User: The target is a DUF4258 domain-containing protein from Sphingomonadaceae: MIAFDIDDAGIHTRGRSSLTRHARQRMKDRSIPLSIIEALLDFGERMPCGNGTETCFFTKKSWRHFAAYLGLEARYFERYRSVYVVVANDGEVITTCWRH

The starting minibinder is: MKLTVDVDGIEVAAYAAEFDDDELFVTAQVPADVSEDVIKDIIRAIVAKIREKYPDVDKFYFLFSFQGSSERVGYGYNPNEPDRFDREELN

In silico complex, binder last:
Amino acid sequence: MIAFDIDDAGIHTRGRSSLTRHARQRMKDRSIPLSIIEALLDFGERMPCGNGTETCFFTKKSWRHFAAYLGLEARYFERYRSVYVVVANDGEVITTCWRH
Amino acid sequence: MKLTVDVDGIEVAAYAAEFDDDELFVTAQVPADVSEDVIKDIIRAIVAKIREKYPDVDKFYFLFSFQGSSERVGYGYNPNEPDRFDREELN
Repeated sequence: MIAFDIDDAGIHTRGRSSLTRHARQRMKDRSIPLSIIEALLDFGERMPCGNGTETCFFTKKSWRHFAAYLGLEARYFERYRSVYVVVANDGEVITTCWRH
Repeated sequence: MKLTVDVDGIEVAAYAAEFDDDELFVTAQVPADVSEDVIKDIIRAIVAKIREKYPDVDKFYFLFSFQGSSERVGYGYNPNEPDRFDREELN
């Protein structure tokens, strides 16, 4: 089973990253799984992106580390390499988007 | 990497990181009242400066923030098509 647990009746997610309501809406709007957000926070590279915020994103190296963690299932998540998040000073995810 | 350009009297500091072998992810902050045409000139200036050291980089993604605003905008850019900008609104 992959690490992406679905939060619904009777199923608990593994952990819950701190996200604003805005960020949660953007995940839904853009079809970005919570587990990808968590992977970005755990494995992604960070770079300042203004107003005291940082972006977290996959580089070639950091994707390789995440893919090694996933093993054979990594090929099903390749498209998410282009996802990034914007994180506030306190670690809260404030938005997420695809890099096109 | 960190770099600075000056466009229309606006000094812009940017950060860049390698996203893929031939693609860079660039972030920058601009004043809230900057026009899109000036943002395009800022993109061209930053790309030209990066390519002085790394002439083989053909693909850039820019994430702009605006001073004092929650607004953010993304731009895909390829210097081989210098008049084409792939704008994405993040809000």

Model: Nothing here is measured in a lab; every structure and effect is a computer prediction.

User: Binder F19, on strand 2, touches the target's R99 and makes a backbone hydrogen bond with its K60. Does F19A improve binding?

Model: Yes, an improvement is predicted, and this becomes the working design. A19 only grazes the target, while binder F25 now reaches R99. Removing the ring may let its neighbors settle closer.

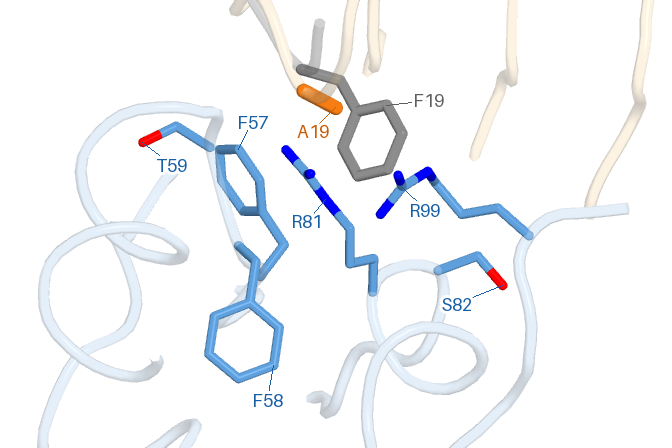
F19A near target F57, T59 and R99, with the old side chain gray, the new one orange and target residues blue. Only one of the repeated predictions is pictured each time, with dashes for its possible hydrogen bonds; the discussion ignores those that don't recur across predictions.

User: L63, on strand 4, rests against target C49 and Y84. Is L63F a gain-of-affinity mutation?

Model: No, predicted affinity is about unchanged, so L63 stays. The ring adds target T55 and V86, but binder R72 loses hydrogen bonds, perhaps canceling the benefit.

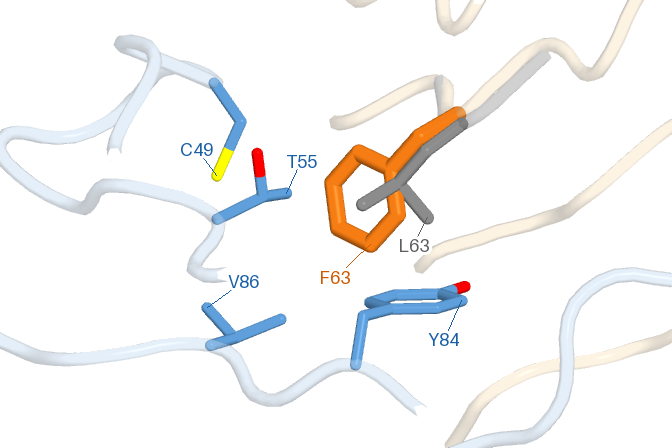
L63F with target C49, T55, Y84 and V86.

User: D20 and D21 form salt bridges with target R81 and K60, while T27, on strand 3, touches target C49 and bonds to P48's backbone. Would D20E/D21R/T27P tighten or loosen the grip?

Model: Loosen it greatly, in the prediction, leaving no reliable placement. Arginine could repel K60 and proline could disrupt the strand, but neither is tested alone.

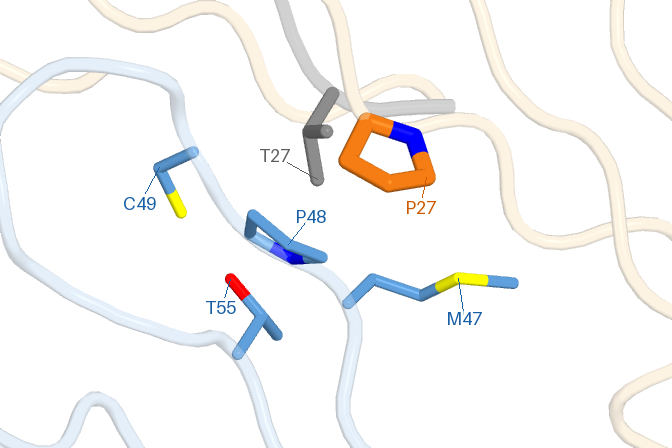
T27P with target M47, P48, C49 and T55.

User: Loop residue L90 touches target Y84 and C97, and its backbone bonds to R30. True or false: L90F would cost some binding.

Model: True, a large loss is predicted. The binder docks differently, with F90 against target R64, H65 and A68. The ring may not fit leucine's niche.

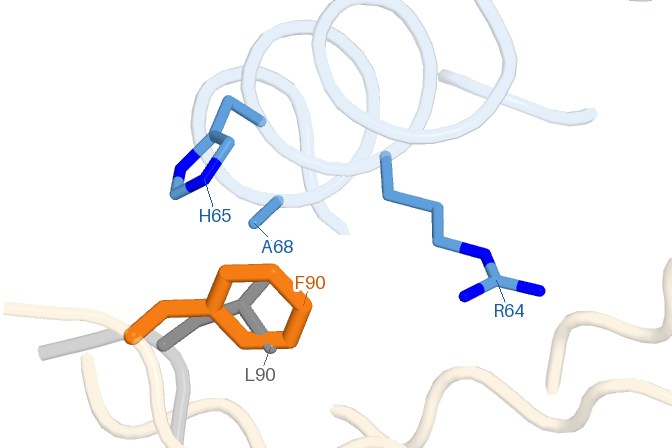
L90F near target R64, H65 and A68, with the old binder overlaid on the new pose.

User: Y61, on strand 4, hydrogen-bonds to target Y84 and lies against it, R99 and H100. Is Y61R an improvement?

Model: No, a predicted regression. R61 keeps only R99, and binder L63 and L90 also lose Y84. The tyrosine probably organizes the packing there.

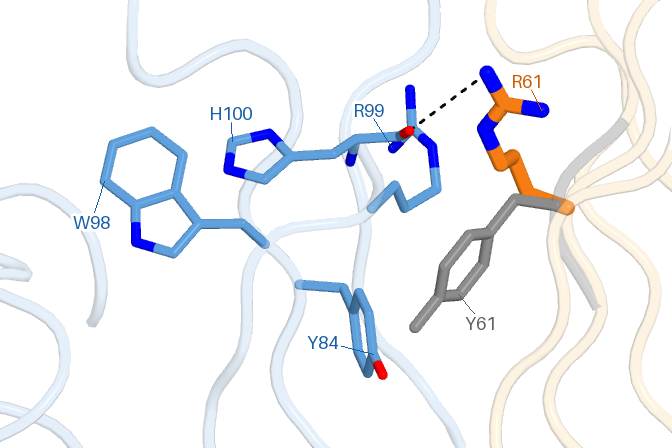
Y61R with target Y84, R99 and H100.

User: Y15, on strand 2, touches target M47 and P48. F25, on strand 3, covers target M47, T55, F57, Y84 and R99, and loop residue E89 grazes R30. Does Y15F/F25V/E89M raise affinity?

Model: No, predicted affinity falls sharply, and no convincing complex forms. Valine may be too short for F25's broad patch, though the effects cannot be separated.

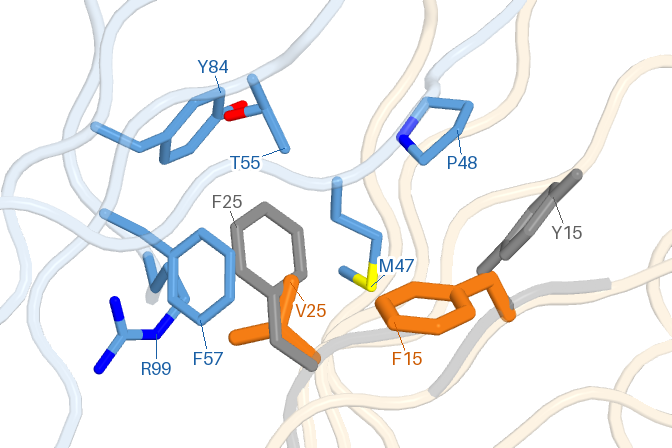
F25V and Y15F, overlaid on the earlier pose, near target M47, F57 and Y84.

User: E18, on strand 2, grazes target T59, and T27 bonds to target P48. R72, on strand 5, bonds to target C49 and T53 and touches V86. Would E18N/T27Q/R72Y tighten or loosen the hold?

Model: Loosen it, the model predicts. Q27 bonds to target T55 instead of P48, Y72 loses the C49 bond, and binder F25 loses target M47. The longer glutamine might crowd F25.

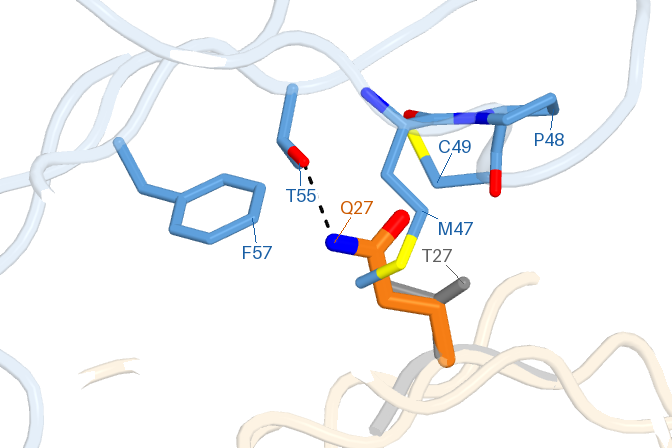
T27Q with target M47, P48, C49 and T55.

User: Q29, on strand 3, hydrogen-bonds to target N51. True or false: Q29H would sacrifice binding.

Model: False; predicted binding is retained, without gain, so Q29 stays. Histidine trades the bond for contact with target G50, suggesting that bond is dispensable.

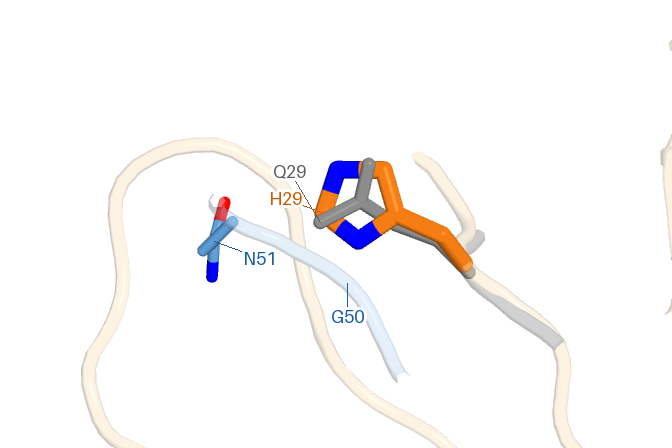
Q29H with target G50 and N51.

User: F25 covers the target patch around M47, F57 and Y84. Does F25M improve binding?

Model: No, it is predicted to be neither better nor worse, and is not kept. Methionine reaches the same residues, so hydrophobic bulk seems to matter more than aromaticity.

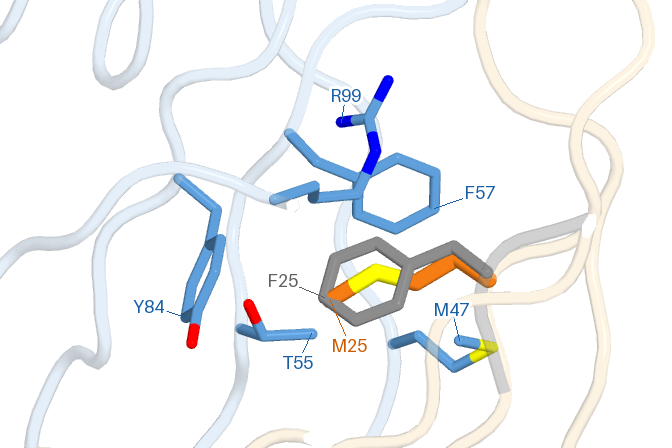
F25M with target M47, T55, F57, Y84 and R99.

User: A17, on strand 2, touches target M47 and F57. The backbone of F66, on strand 4, bonds to target N51, and E89 grazes R30. Does A17L/F66Y/E89K gain affinity?

Model: No, predicted affinity drops steeply. The binder repositions, putting L17 on target T55 and Y84, while Y66 and K89 make no lasting contact. Leucine may overfill alanine's space, but it is not tested alone.

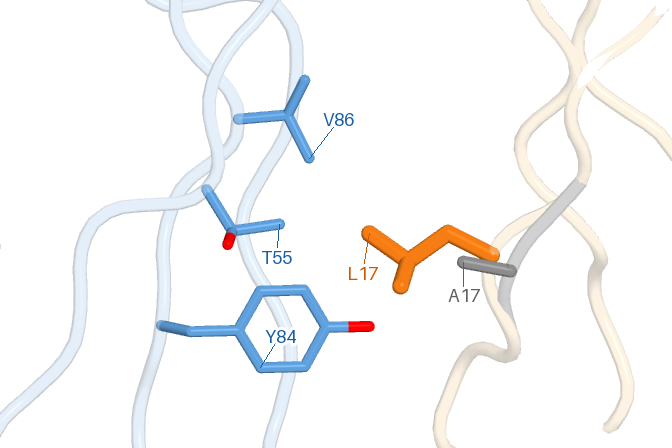
A17L near target T55, Y84 and V86, with the old binder overlaid on the new pose.

User: Y15 touches target M47 and P48, and L63 touches C49 and Y84. E23, on strand 3, forms a salt bridge with target R99. Would Y15N/E23S/L63I tighten or loosen the grip?

Model: Loosen it considerably, by prediction. N15 keeps only M47, S23 scarcely reaches R99, and I63 keeps leucine's partners. The lost charge pair is one plausible cause.

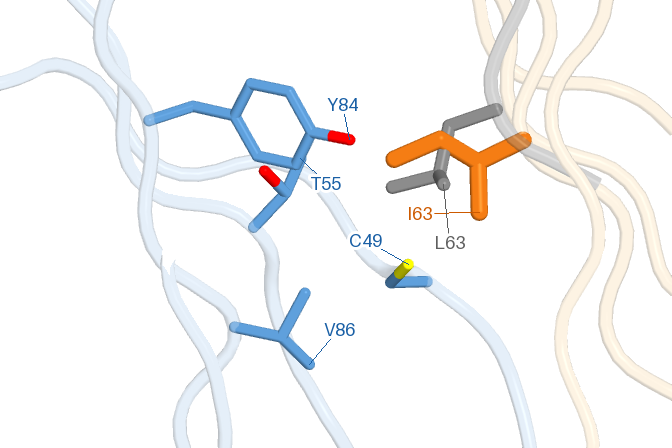
L63I with target C49, T55, Y84 and V86.

User: F66 bonds to target N51 through its backbone. True or false: F66Y alone would cost binding.

Model: False; predicted binding holds level, and F66 stays. The bond survives, as it needs no particular side chain. This points toward A17L or E89K in the earlier loss.

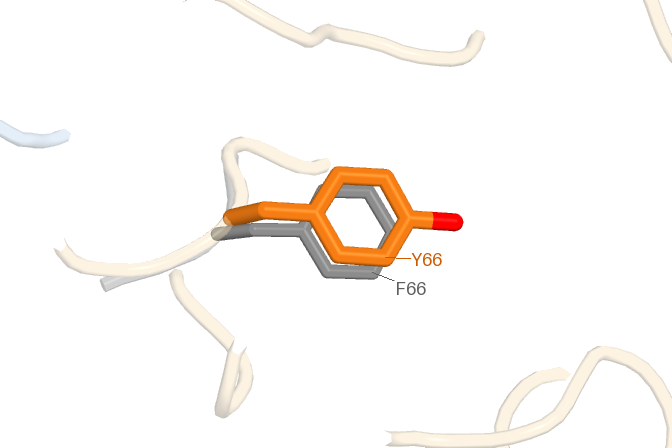
F66Y, with no target residue close enough to draw.

User: A19 grazes the target around F57, T27 contacts its P48 and C49, and L63 its C49 and Y84. Is A19P/T27F/L63E an improvement?

Model: No, a severe predicted regression, with no dependable docking. Proline in a strand, added bulk at 27 and a charge in a hydrophobic patch could each contribute.

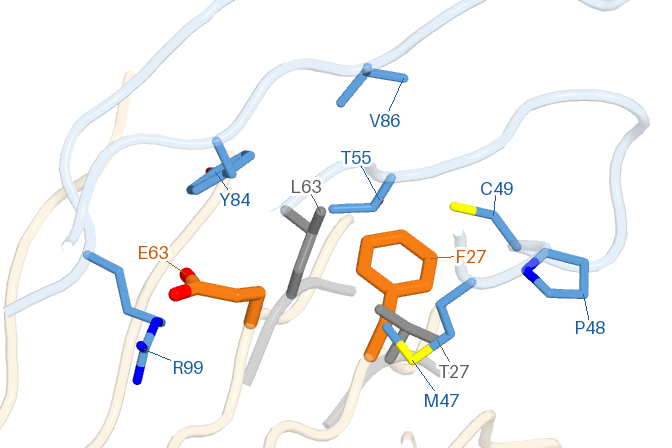
T27F and L63E near target M47, C49 and Y84.

User: T27 bonds to target P48, Y61 to Y84, and the backbone of loop residue S69 to N51. Does T27D/Y61G/S69N increase affinity?

Model: No, it greatly reduces predicted affinity. D27 bonds to target T55 instead, N69 keeps its bond, and G61 has no stable contact. Losing the tyrosine is a likely contributor, given Y61R.

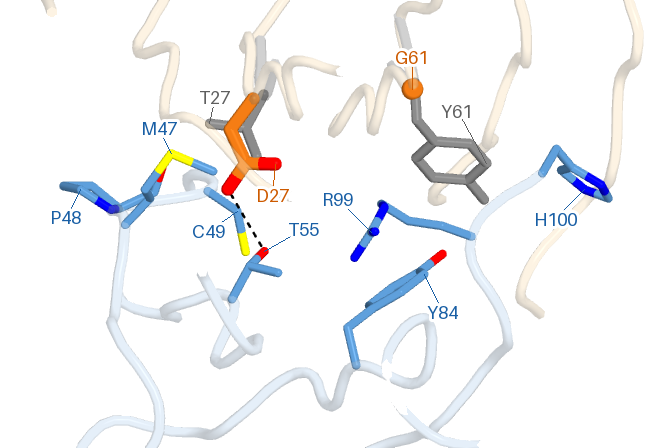
T27D and Y61G near target C49, T55, Y84 and R99.

User: L63 sits against target C49 and Y84. Would L63A tighten or loosen the hold?

Model: Loosen it drastically, the model suggests, with no trustworthy pose remaining. Since phenylalanine is tolerated, the position probably needs hydrophobic bulk that alanine cannot supply.

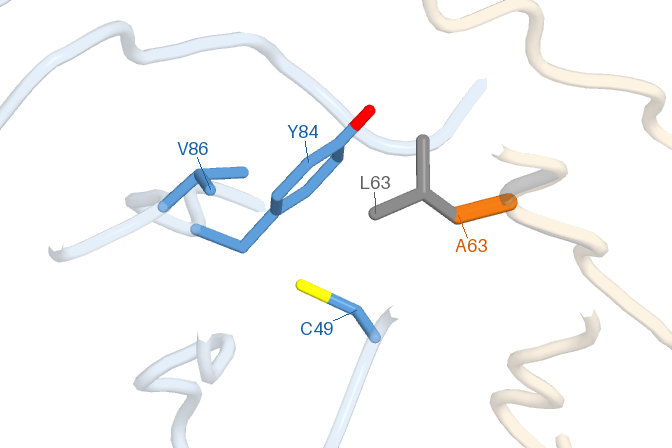
L63A, overlaid on the earlier pose, with target C49, Y84 and V86.

User: E18 grazes target T59, F66 bonds to N51, and E88, on strand 6, brushes target R30, C97, W98 and H100. True or false: E18K/F66E/E88F would cost binding.

Model: True, much predicted binding is lost. K18 and E66 contact the target much as before. F88 settles on C97 and H100, but binder Y61 loses target Y84 and E23 loses its salt bridge. The new ring may disturb these anchors.

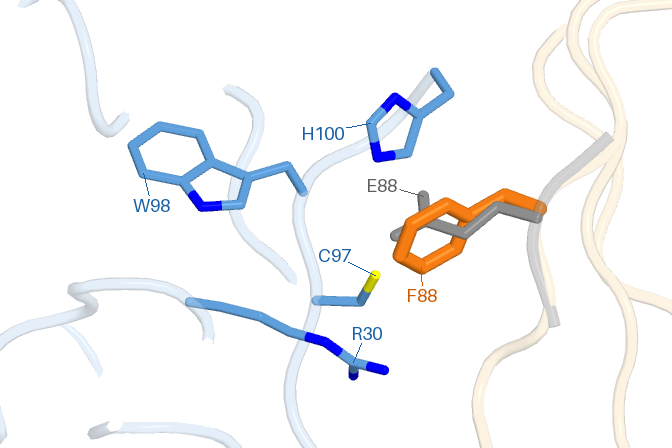
E88F with target R30, C97, W98 and H100.

User: Y15 touches target M47 and P48, R72 contacts C49, T53 and V86, and E88 brushes the region near H100. Does Y15E/R72Y/E88D improve binding?

Model: Yes, an improvement is predicted, making this the working design. E15 keeps M47, Y72 keeps T53 and V86, and D88 touches target C97 and bonds to H100's side chain and backbone. The shorter acid may fit better, but no mutation can take sole credit, and R72Y also appears in a weaker candidate.

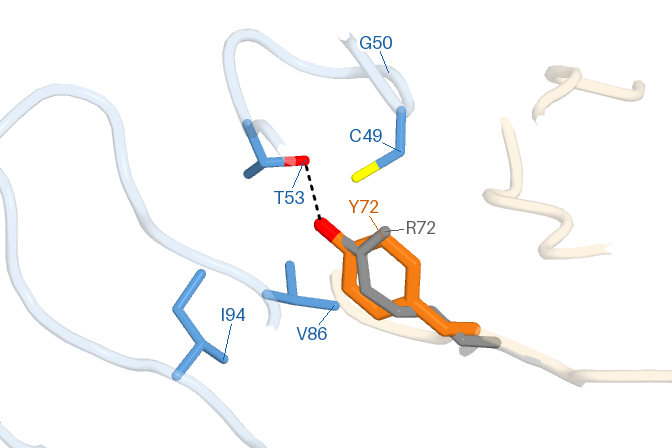
R72Y with target C49, T53 and V86.

User: Y61 still contacts target Y84, R99 and H100. Is Y61E a gain-of-affinity mutation?

Model: No, predicted affinity falls heavily. E61 touches R99 and bonds to H100's backbone but leaves Y84. Like arginine, glutamate apparently cannot replace the ring there.

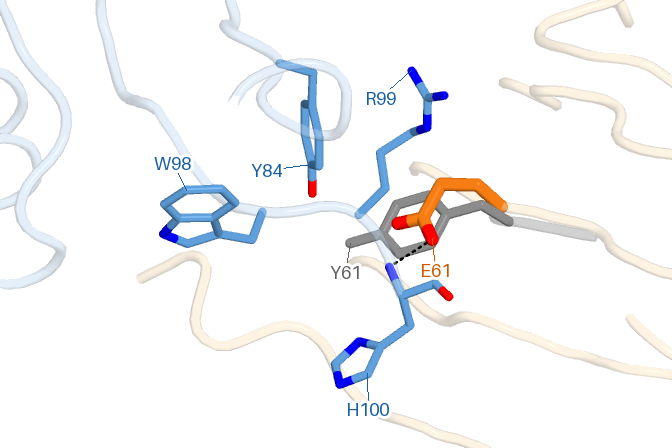
Y61E with target Y84, R99 and H100.

User: Which design is best overall?

Model: Y15E/F19A/R72Y/E88D, predicted to bind far better than the start: MKLTVDVDGIEVAAEAAEADDDELFVTAQVPADVSEDVIKDIIRAIVAKIREKYPDVDKFYFLFSFQGSSEYVGYGYNPNEPDRFDRDELN

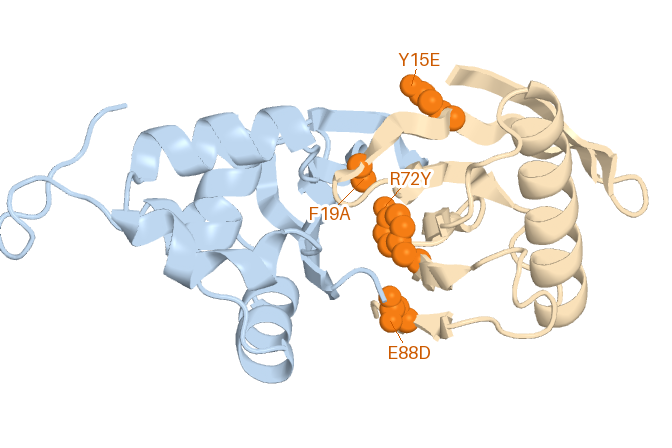
The final complex, target pale blue and binder pale orange, with changed side chains as orange spheres.

User: What does this target want from a binder?

Model: The predictions favor hydrophobic cover over the target's M47, C49, F57 and Y84: phenylalanine or methionine at binder position 25, leucine or phenylalanine at 63, and leucine at 90. Tyrosine at 61 is preferred for its packing and hydrogen bond with Y84, and alanine beats phenylalanine at 19.

Around that core, the best model pairs binder acids D20, D22, E23 and D88 with target R81, K60, R99 and H100, respectively, though none is tested alone. Positions 29 and 66 tolerate similarly sized replacements.

The predictions argue against shrinking 63, putting a charge at 61 or placing phenylalanine at 90. Strand prolines, a larger residue at 17 and replacements for T27 also fare poorly, though only in combination with other mutations.